# Mutations in a nanobody designed against CutA1

The target is the CutA1 divalent ion tolerance protein from *Prochlorococcus*.

Target sequence: MSLSSFNQEIYLVITTEFDKKNASKLANLLLREKLIPCVTFKNIESHFWWEGNINQSQEVQLMIKCKKENLDNVCNKISELHSYEIPEIIYFRVSANKNYHHWMNSI

Starting nanobody (VHH), numbered sequentially rather than by an antibody scheme: QLQLVESGGGLVQAGGSLRLSCTASGSTSSVGWFRQGPGKEREFVAYIKRSNSSAYYADSVKGRFTISRDNAKNTLYLQMNSLKSEDTAVYYCAATENPIRLRFDVWGKGTRVTVSS

Here is the predicted structure of the unmutated complex.
Amino acid sequence: MSLSSFNQEIYLVITTEFDKKNASKLANLLLREKLIPCVTFKNIESHFWWEGNINQSQEVQLMIKCKKENLDNVCNKISELHSYEIPEIIYFRVSANKNYHHWMNSI
Amino acid sequence: QLQLVESGGGLVQAGGSLRLSCTASGSTSSVGWFRQGPGKEREFVAYIKRSNSSAYYADSVKGRFTISRDNAKNTLYLQMNSLKSEDTAVYYCAATENPIRLRFDVWGKGTRVTVSS
């Protein structure tokens, strides 16, 4: 597969939930509303500052594939439905193969 | 410094209803309910976000319990309907002061709910 077949832009949205139950609830809503075609989960350990100390938590990372036109709506829904008051919601543009992008558009 | 005080527990027949209240001594972020039944570990029941009305429930109470909050009064409610003997427990109000994680670090003393058959 040549790099010339990777000419379609999609977005990868990353957010982190408290546990798998909360991650699944969020993912299922986004999928059922057809805002996203797929999401993958990873169990992660997060290290972060809170009140002057480094804390850690076991969490579930969601990696969400998303079309450009749905990005704003996806991020807004995550912010609304996320279990945290100030959730991590970050995204970046990536290149995808044409057939995968076509599939995303058919959903 | 932040204090949470539960009220509304008592004895109720199976199938009945009960409403628990939790009043906070100051502003909270997210607040919720946990419970500990006889000989069991403390378990999550429900919580609600301050920023919106998003509510989260344990599977065992979904459809029967409703959590709500009155931010002006710093008060959290748990409406418990269709009560079962399995709901017998000490119910604890808990709050998270950490808005970037779900970590309940302030706890009330609890209010006892007994469901008789």

All structures and binding effects described here are computed predictions, not measurements.

## 1. S29F

The first candidate introduces S29F into the starting nanobody, and the mutation is predicted to be tolerated, with no clear gain. Binder Ser29 only grazes target Glu85, whereas Phe29 rests against it, and the neighbouring binder Ser30 gains a backbone hydrogen bond to the same glutamate. These additions do not translate into a better outcome, so the starting design is retained.

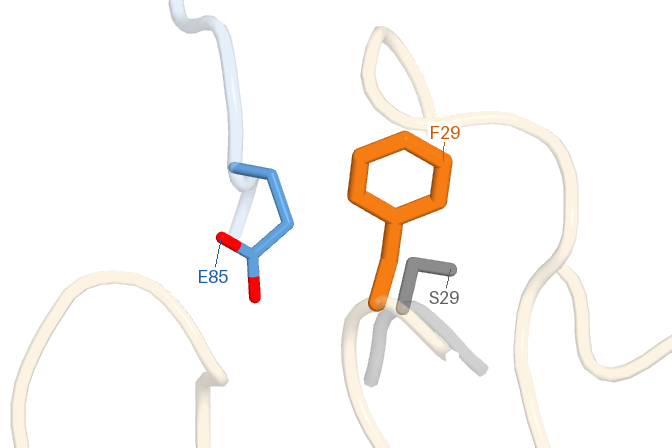
S29F beside target Glu85, with the old side chain in gray, the new one in orange and the target in blue. Only one of the repeated predictions is pictured each time, with dashes for its possible hydrogen bonds; the text goes by what most predictions agree on, which may be fewer bonds.

## 2. P99L

P99L leaves predicted binding essentially unchanged. Binder Pro99 lies against target Trp50 and Ile86, and its backbone hydrogen-bonds to that of target Glu85 and Ile86. Leucine preserves this arrangement and also leans on Glu85. The backbone pairing therefore does not appear to need the rigid proline ring. The mutation is not carried forward.

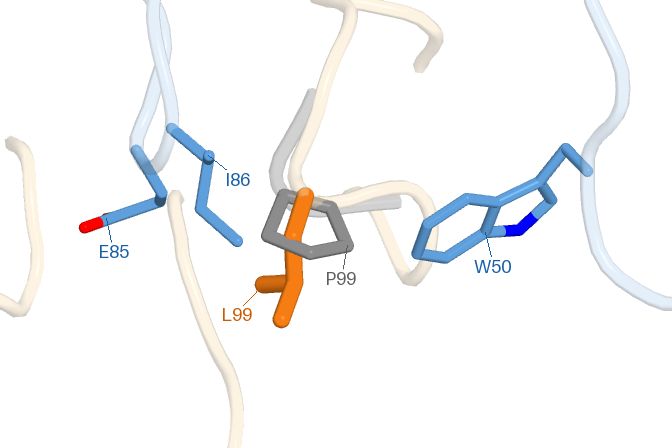
P99L with target Trp50, Glu85 and Ile86.

## 3. Y47H and L102I

The candidate combining Y47H and L102I is predicted to bind worse. Binder Tyr47 sits against target Ser83, but the smaller histidine only brushes Ser83 and target Asn22. Binder Ile102 keeps the leucine's contacts with target Phe18 and Tyr84 and adds Ser83. Looser packing at position 47 is a plausible cause, although the branching of isoleucine may also matter. Neither mutation is kept.

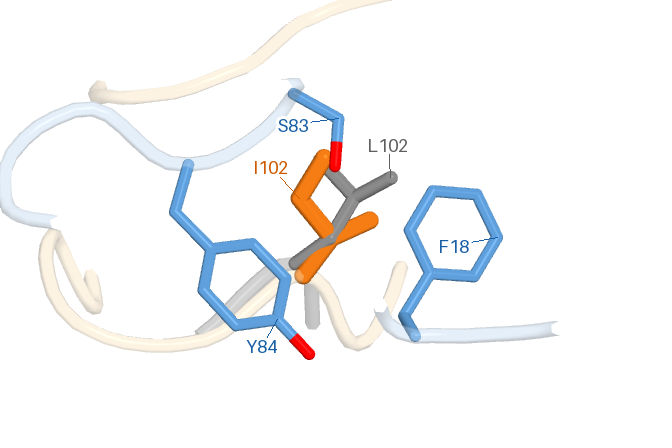
L102I among target Phe18, Ser83 and Tyr84.

## 4. I100F

I100F gives a predicted gain, and this candidate becomes the best design so far. Binder residue 100 touches target Trp50 and Ile86 both before and after the mutation, so the identity of its partners does not explain the result. One reasonable inference is that the larger, flat ring of phenylalanine covers this hydrophobic patch more fully than isoleucine can.

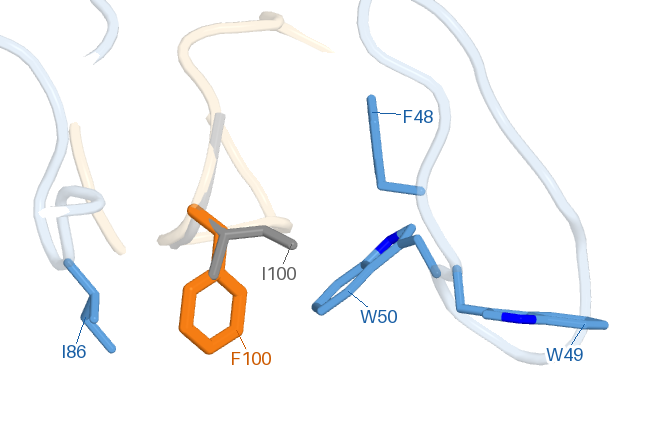
I100F with target Phe48, Trp49, Trp50 and Ile86.

## 5. S30Y

A large predicted loss follows from S30Y, and the serine stays. Binder Ser30 hydrogen-bonds to target Glu85. The tyrosine bonds to the backbone of that residue instead and presses against both Glu85 and target Tyr84. Elsewhere, binder Glu97 comes close to the like charge of target Glu51. Despite the added packing, a bulky ring may disturb how the nanobody seats around Glu85, where a small hydroxyl fits readily.

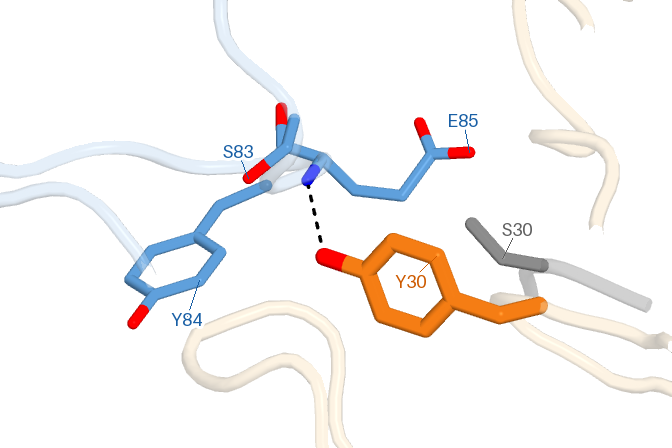
S30Y next to target Ser83, Tyr84 and Glu85.

## 6. F100I and R101Y

Together, F100I and R101Y are predicted to be damaging. The restored binder Ile100 contacts target Ile86 but not Trp50. Binder Arg101 lies along target Phe48, Glu59 and Tyr84 and forms a salt bridge with Glu59. The neutral tyrosine loses that bridge and exchanges Phe48 for target Phe18 and Ser57. Because the candidate also reverses a favourable mutation, the loss cannot be assigned to the salt bridge alone. Phe100 and Arg101 remain.

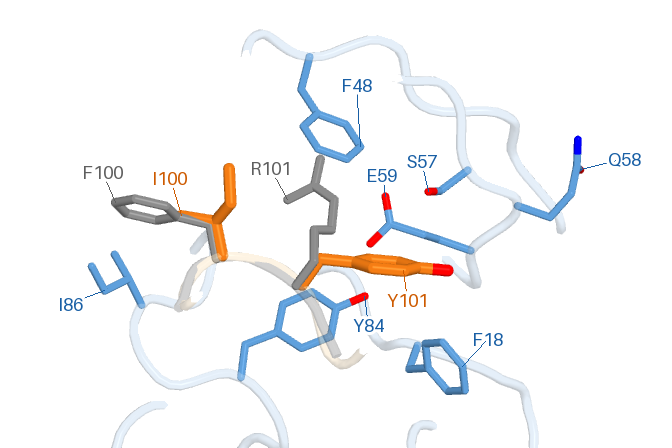
R101Y and F100I with target residues including Phe18, Phe48, Glu59, Tyr84 and Ile86.

## 7. S30R

With S30R, the nanobody is predicted to bind far worse, and the mutation is discarded. Binder Ser30 offers a hydrogen bond to target Glu85, and an arginine might seem a natural partner for that acid. However, Arg30 cannot be placed reliably, so its contacts offer no explanation. Taken with S30Y, the result suggests that this position has little room for a large side chain.

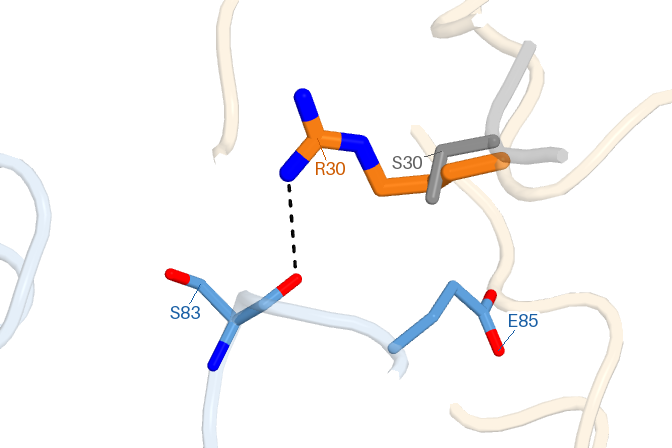
S30R near target Ser83 and Glu85.

## 8. S51T

The conservative mutation S51T is predicted to be tolerated. Binder Ser51 hydrogen-bonds to target Glu85 through both backbone and side chain, and threonine does the same, while binder Ser30 gains a backbone bond to that glutamate. The hydroxyl is preserved, and the extra methyl group seems neither to help nor to obstruct. The best design so far keeps serine.

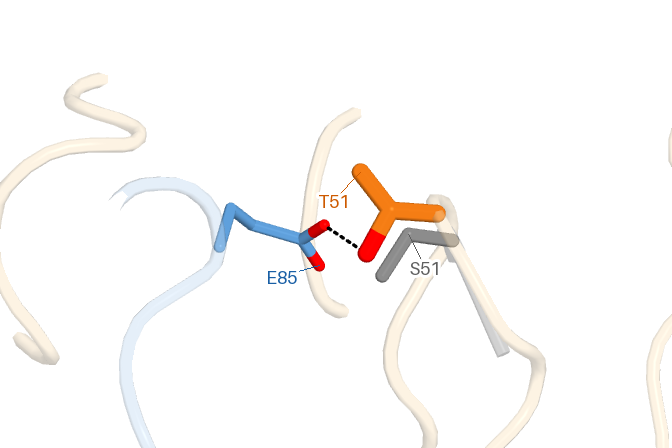
S51T beside target Glu85.

## 9. K49E

The charge reversal K49E is predicted to be severely damaging. Binder Lys49 hydrogen-bonds to the backbone of target His82 and Tyr84 and lies against target Glu85. The modelled position of Glu49 is too uncertain to interpret, but chemistry suggests a reason for the loss. A carboxylate cannot donate hydrogen bonds to backbone carbonyls, and it would bring negative charge close to Glu85. Lysine is retained.

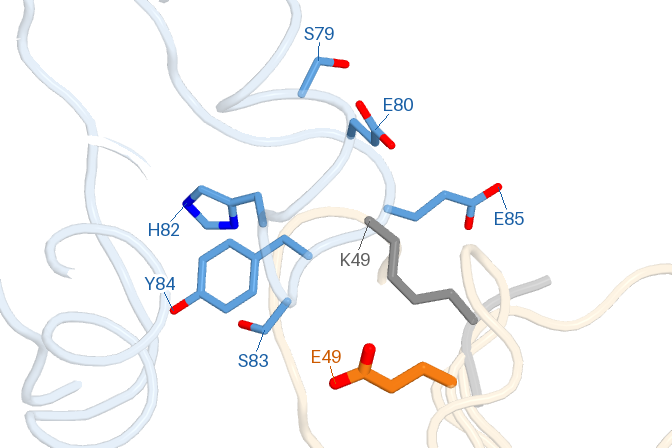
K49E with target Ser79, Glu80, His82, Ser83, Tyr84 and Glu85.

## 10. S29H and N52D

Pairing S29H with N52D produces a predicted loss, and neither is adopted. Binder His29, like serine, makes only marginal contact with target Glu85. Binder Asn52 hydrogen-bonds to the backbone of target Glu80, whereas aspartate finds no lasting partner, and binder Tyr56 also loses its bond to the backbone of target Leu81. Removing the amide donor at position 52 is the likelier cause, though the mutations are not tested separately.

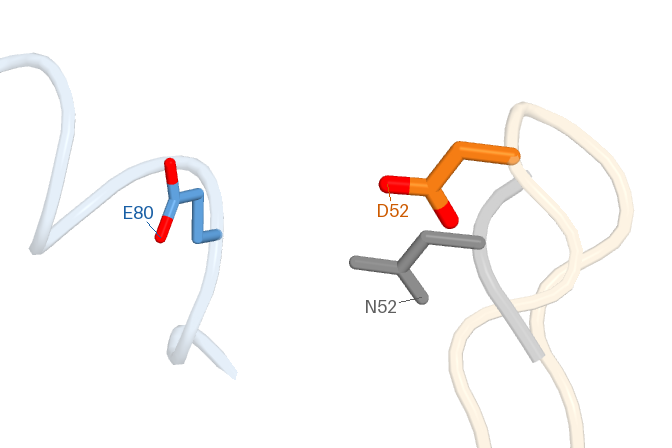
N52D beside target Glu80.

## 11. P99N

Predicted binding is about the same after P99N. Binder Asn99 maintains the backbone pairing and packing with target Glu85 and Ile86, but both it and binder Phe100 cease to rest on target Trp50. Since proline, leucine and asparagine fare alike, position 99 probably contributes mainly through its backbone. Proline stays in place.

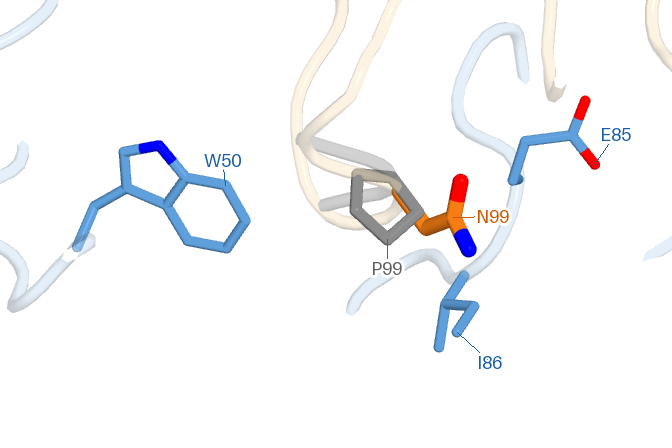
P99N with target Trp50, Glu85 and Ile86.

## 12. S29Y

S29Y is predicted to be advantageous and joins I100F in the best design so far. Where serine scarcely reaches target Glu85, binder Tyr29 lies against it, and binder Ser30 gains a backbone hydrogen bond to that residue. Phenylalanine makes the same contacts without a predicted gain, so they do not fully explain the outcome. The difference may lie in the more polar tyrosine ring or in the presence of binder Phe100, which the S29F candidate lacks.

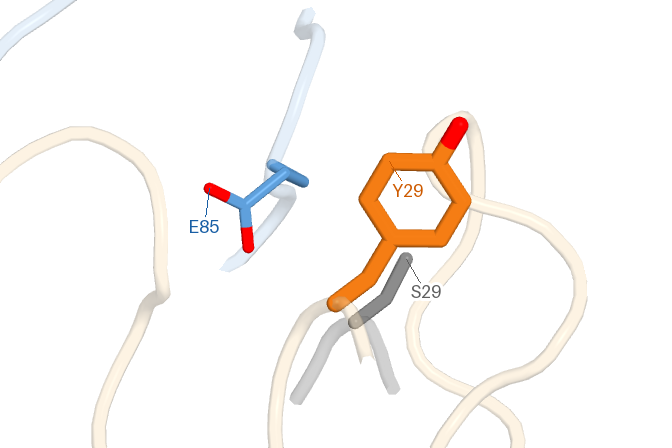
S29Y next to target Glu85.

## 13. V31M

V31M brings neither a predicted gain nor a loss. Neither valine nor methionine at binder position 31 engages the target consistently, which fits the neutral outcome. Binder Lys49 loses its hydrogen bond to the backbone of target Tyr84, apparently at little cost. The mutation is not carried forward.

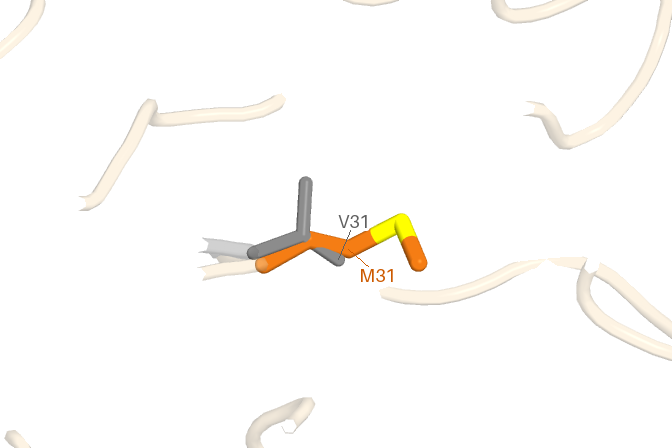
V31M, with no target residue near enough to be drawn.

## 14. R101G

The R101G candidate is predicted to bind worse and is set aside. Glycine gives up the salt bridge to target Glu59 and the packing on target Phe48, retaining only a glancing contact with target Tyr84. Binder Phe100 now reaches Phe48, while binder Ser30 loses its hydrogen bonds to target Glu85. This single mutation supports a role for the arginine side chain, although the flexibility of glycine may add to the loss.

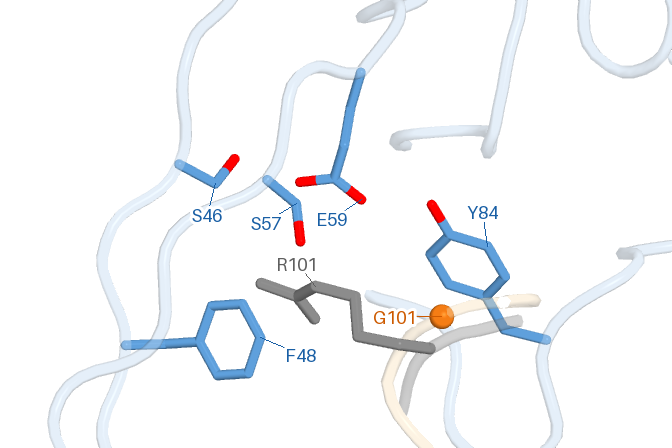
R101G with target Ser46, Phe48, Ser57, Glu59 and Tyr84.

## 15. S53L and E97R

Combining S53L with E97R yields a predicted gain, and both enter the best design so far. Binder residue 53 has no persistent target contact as either serine or leucine. Binder Glu97 only skims target Trp50, whereas Arg97 forms a salt bridge with target Glu51. Replacing an acid with a base near this glutamate is the most evident explanation, but a contribution from Leu53 cannot be excluded.

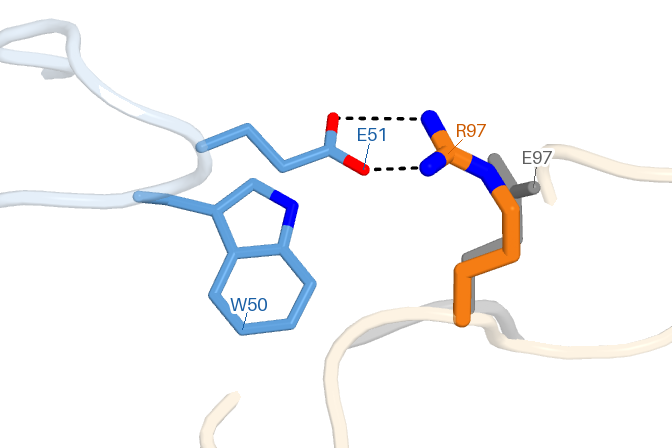
E97R with target Trp50 and Glu51.

## 16. N98F

N98F is predicted to be tolerated, without improving on the best design so far. Binder Asn98 rests on target Trp50, and phenylalanine extends the contact to target Phe48, while binder Arg103 gains a hydrogen bond to target Asn55. However, binder Pro99 and Phe100 lose their packing against Trp50. The new ring seems to redistribute contact across the aromatic patch with no net benefit, and asparagine is kept.

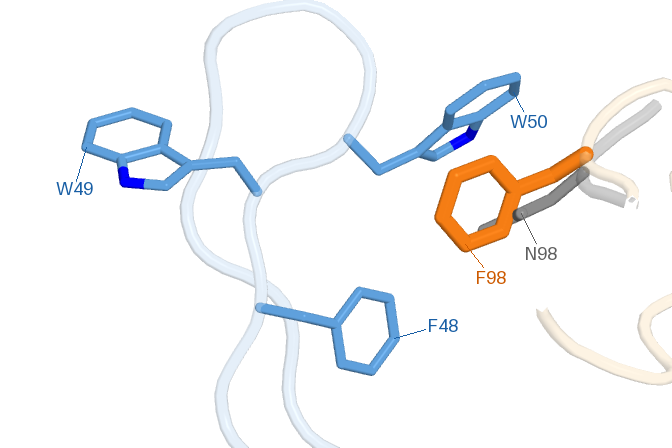
N98F beside target Phe48, Trp49 and Trp50.

## 17. R97K and R101Y

A predicted loss accompanies R97K and R101Y, so both binder arginines are retained. Lys97 remains positive but makes no salt bridge with target Glu51, merely brushing target Trp50. Binder Tyr101 again contacts target Phe18, Ser57, Glu59 and Tyr84 without pairing charges with Glu59. Either missing bridge could account for the result, and the behaviour of lysine hints that the reach of arginine matters as well as its charge.

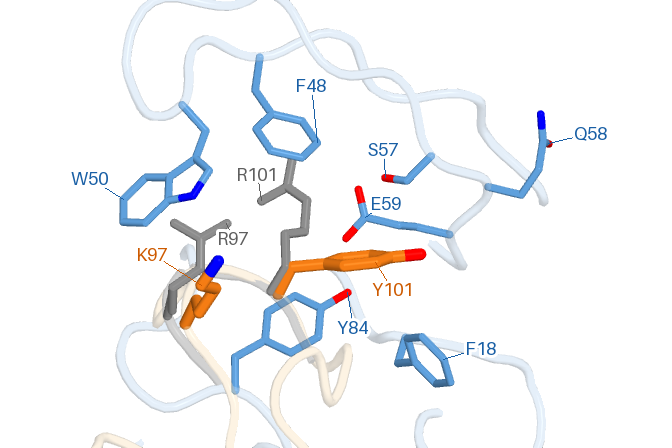
R101Y and R97K with target residues including Phe18, Trp50, Ser57, Glu59 and Tyr84.

## 18. N98Y and R101W

The candidate carrying N98Y and R101W is predicted to bind far worse and is not adopted. Binder Tyr98 adds target Phe48 to the existing contact with target Trp50, much as phenylalanine does. Binder Trp101 keeps target Phe48 and Tyr84 but loses Glu59, including the salt bridge. That loss plausibly contributes, and large rings crowding around Phe48 may compound it, but the effects of the mutations cannot be separated.

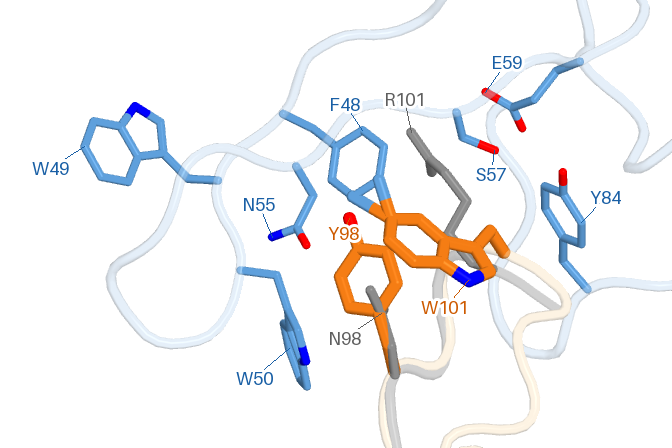
R101W and N98Y with target residues including Phe48, Trp50, Glu59 and Tyr84.

## The resulting design and the preferences of the target

The best design overall is candidate 15, which carries S29Y, S53L, E97R and I100F. It is predicted to bind far better than the starting nanobody, and its interface is modelled with moderate confidence.

Final sequence: QLQLVESGGGLVQAGGSLRLSCTASGSTYSVGWFRQGPGKEREFVAYIKRSNLSAYYADSVKGRFTISRDNAKNTLYLQMNSLKSEDTAVYYCAATRNPFRLRFDVWGKGTRVTVSS

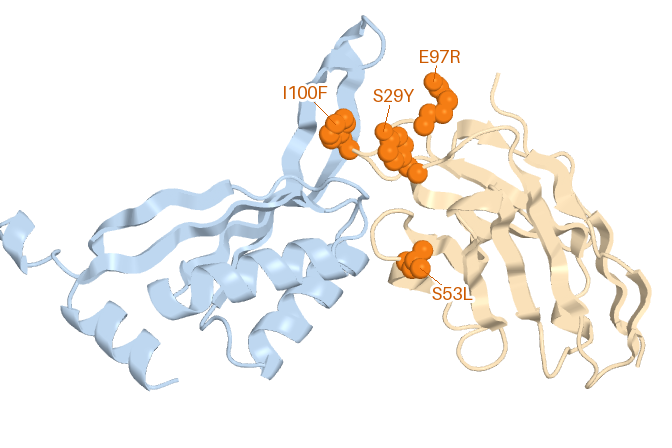
The final complex, with the target in pale blue, the binder in pale orange and the side chains that differ from the start as orange spheres.

The predictions favour a binder that surrounds target Glu85 with hydrogen bonds and offers donors to the target backbone from Ser79 to Tyr84. On the nanobody, this means a small serine at position 30, serine or threonine at 51, and lysine at 49, with tyrosine at 29 lying against the glutamate. Binder Tyr47 and Asn52 also appear worth keeping, although the evidence comes only from paired mutations.

At the hydrophobic patch formed by target Trp50 and Ile86, the predictions favour phenylalanine over isoleucine at binder position 100. Position 99 accepts varied side chains while its backbone pairing persists, and an added ring at 98 brings no predicted benefit. Arginines at binder positions 97 and 101 complement target Glu51 and Glu59, respectively, with the more direct evidence at 101.

The changes to avoid, on these predictions, are bulk at binder position 30, negative charge at 49 and probably at 52 and 97, and replacement of Arg101 by glycine or, less certainly, an aromatic residue.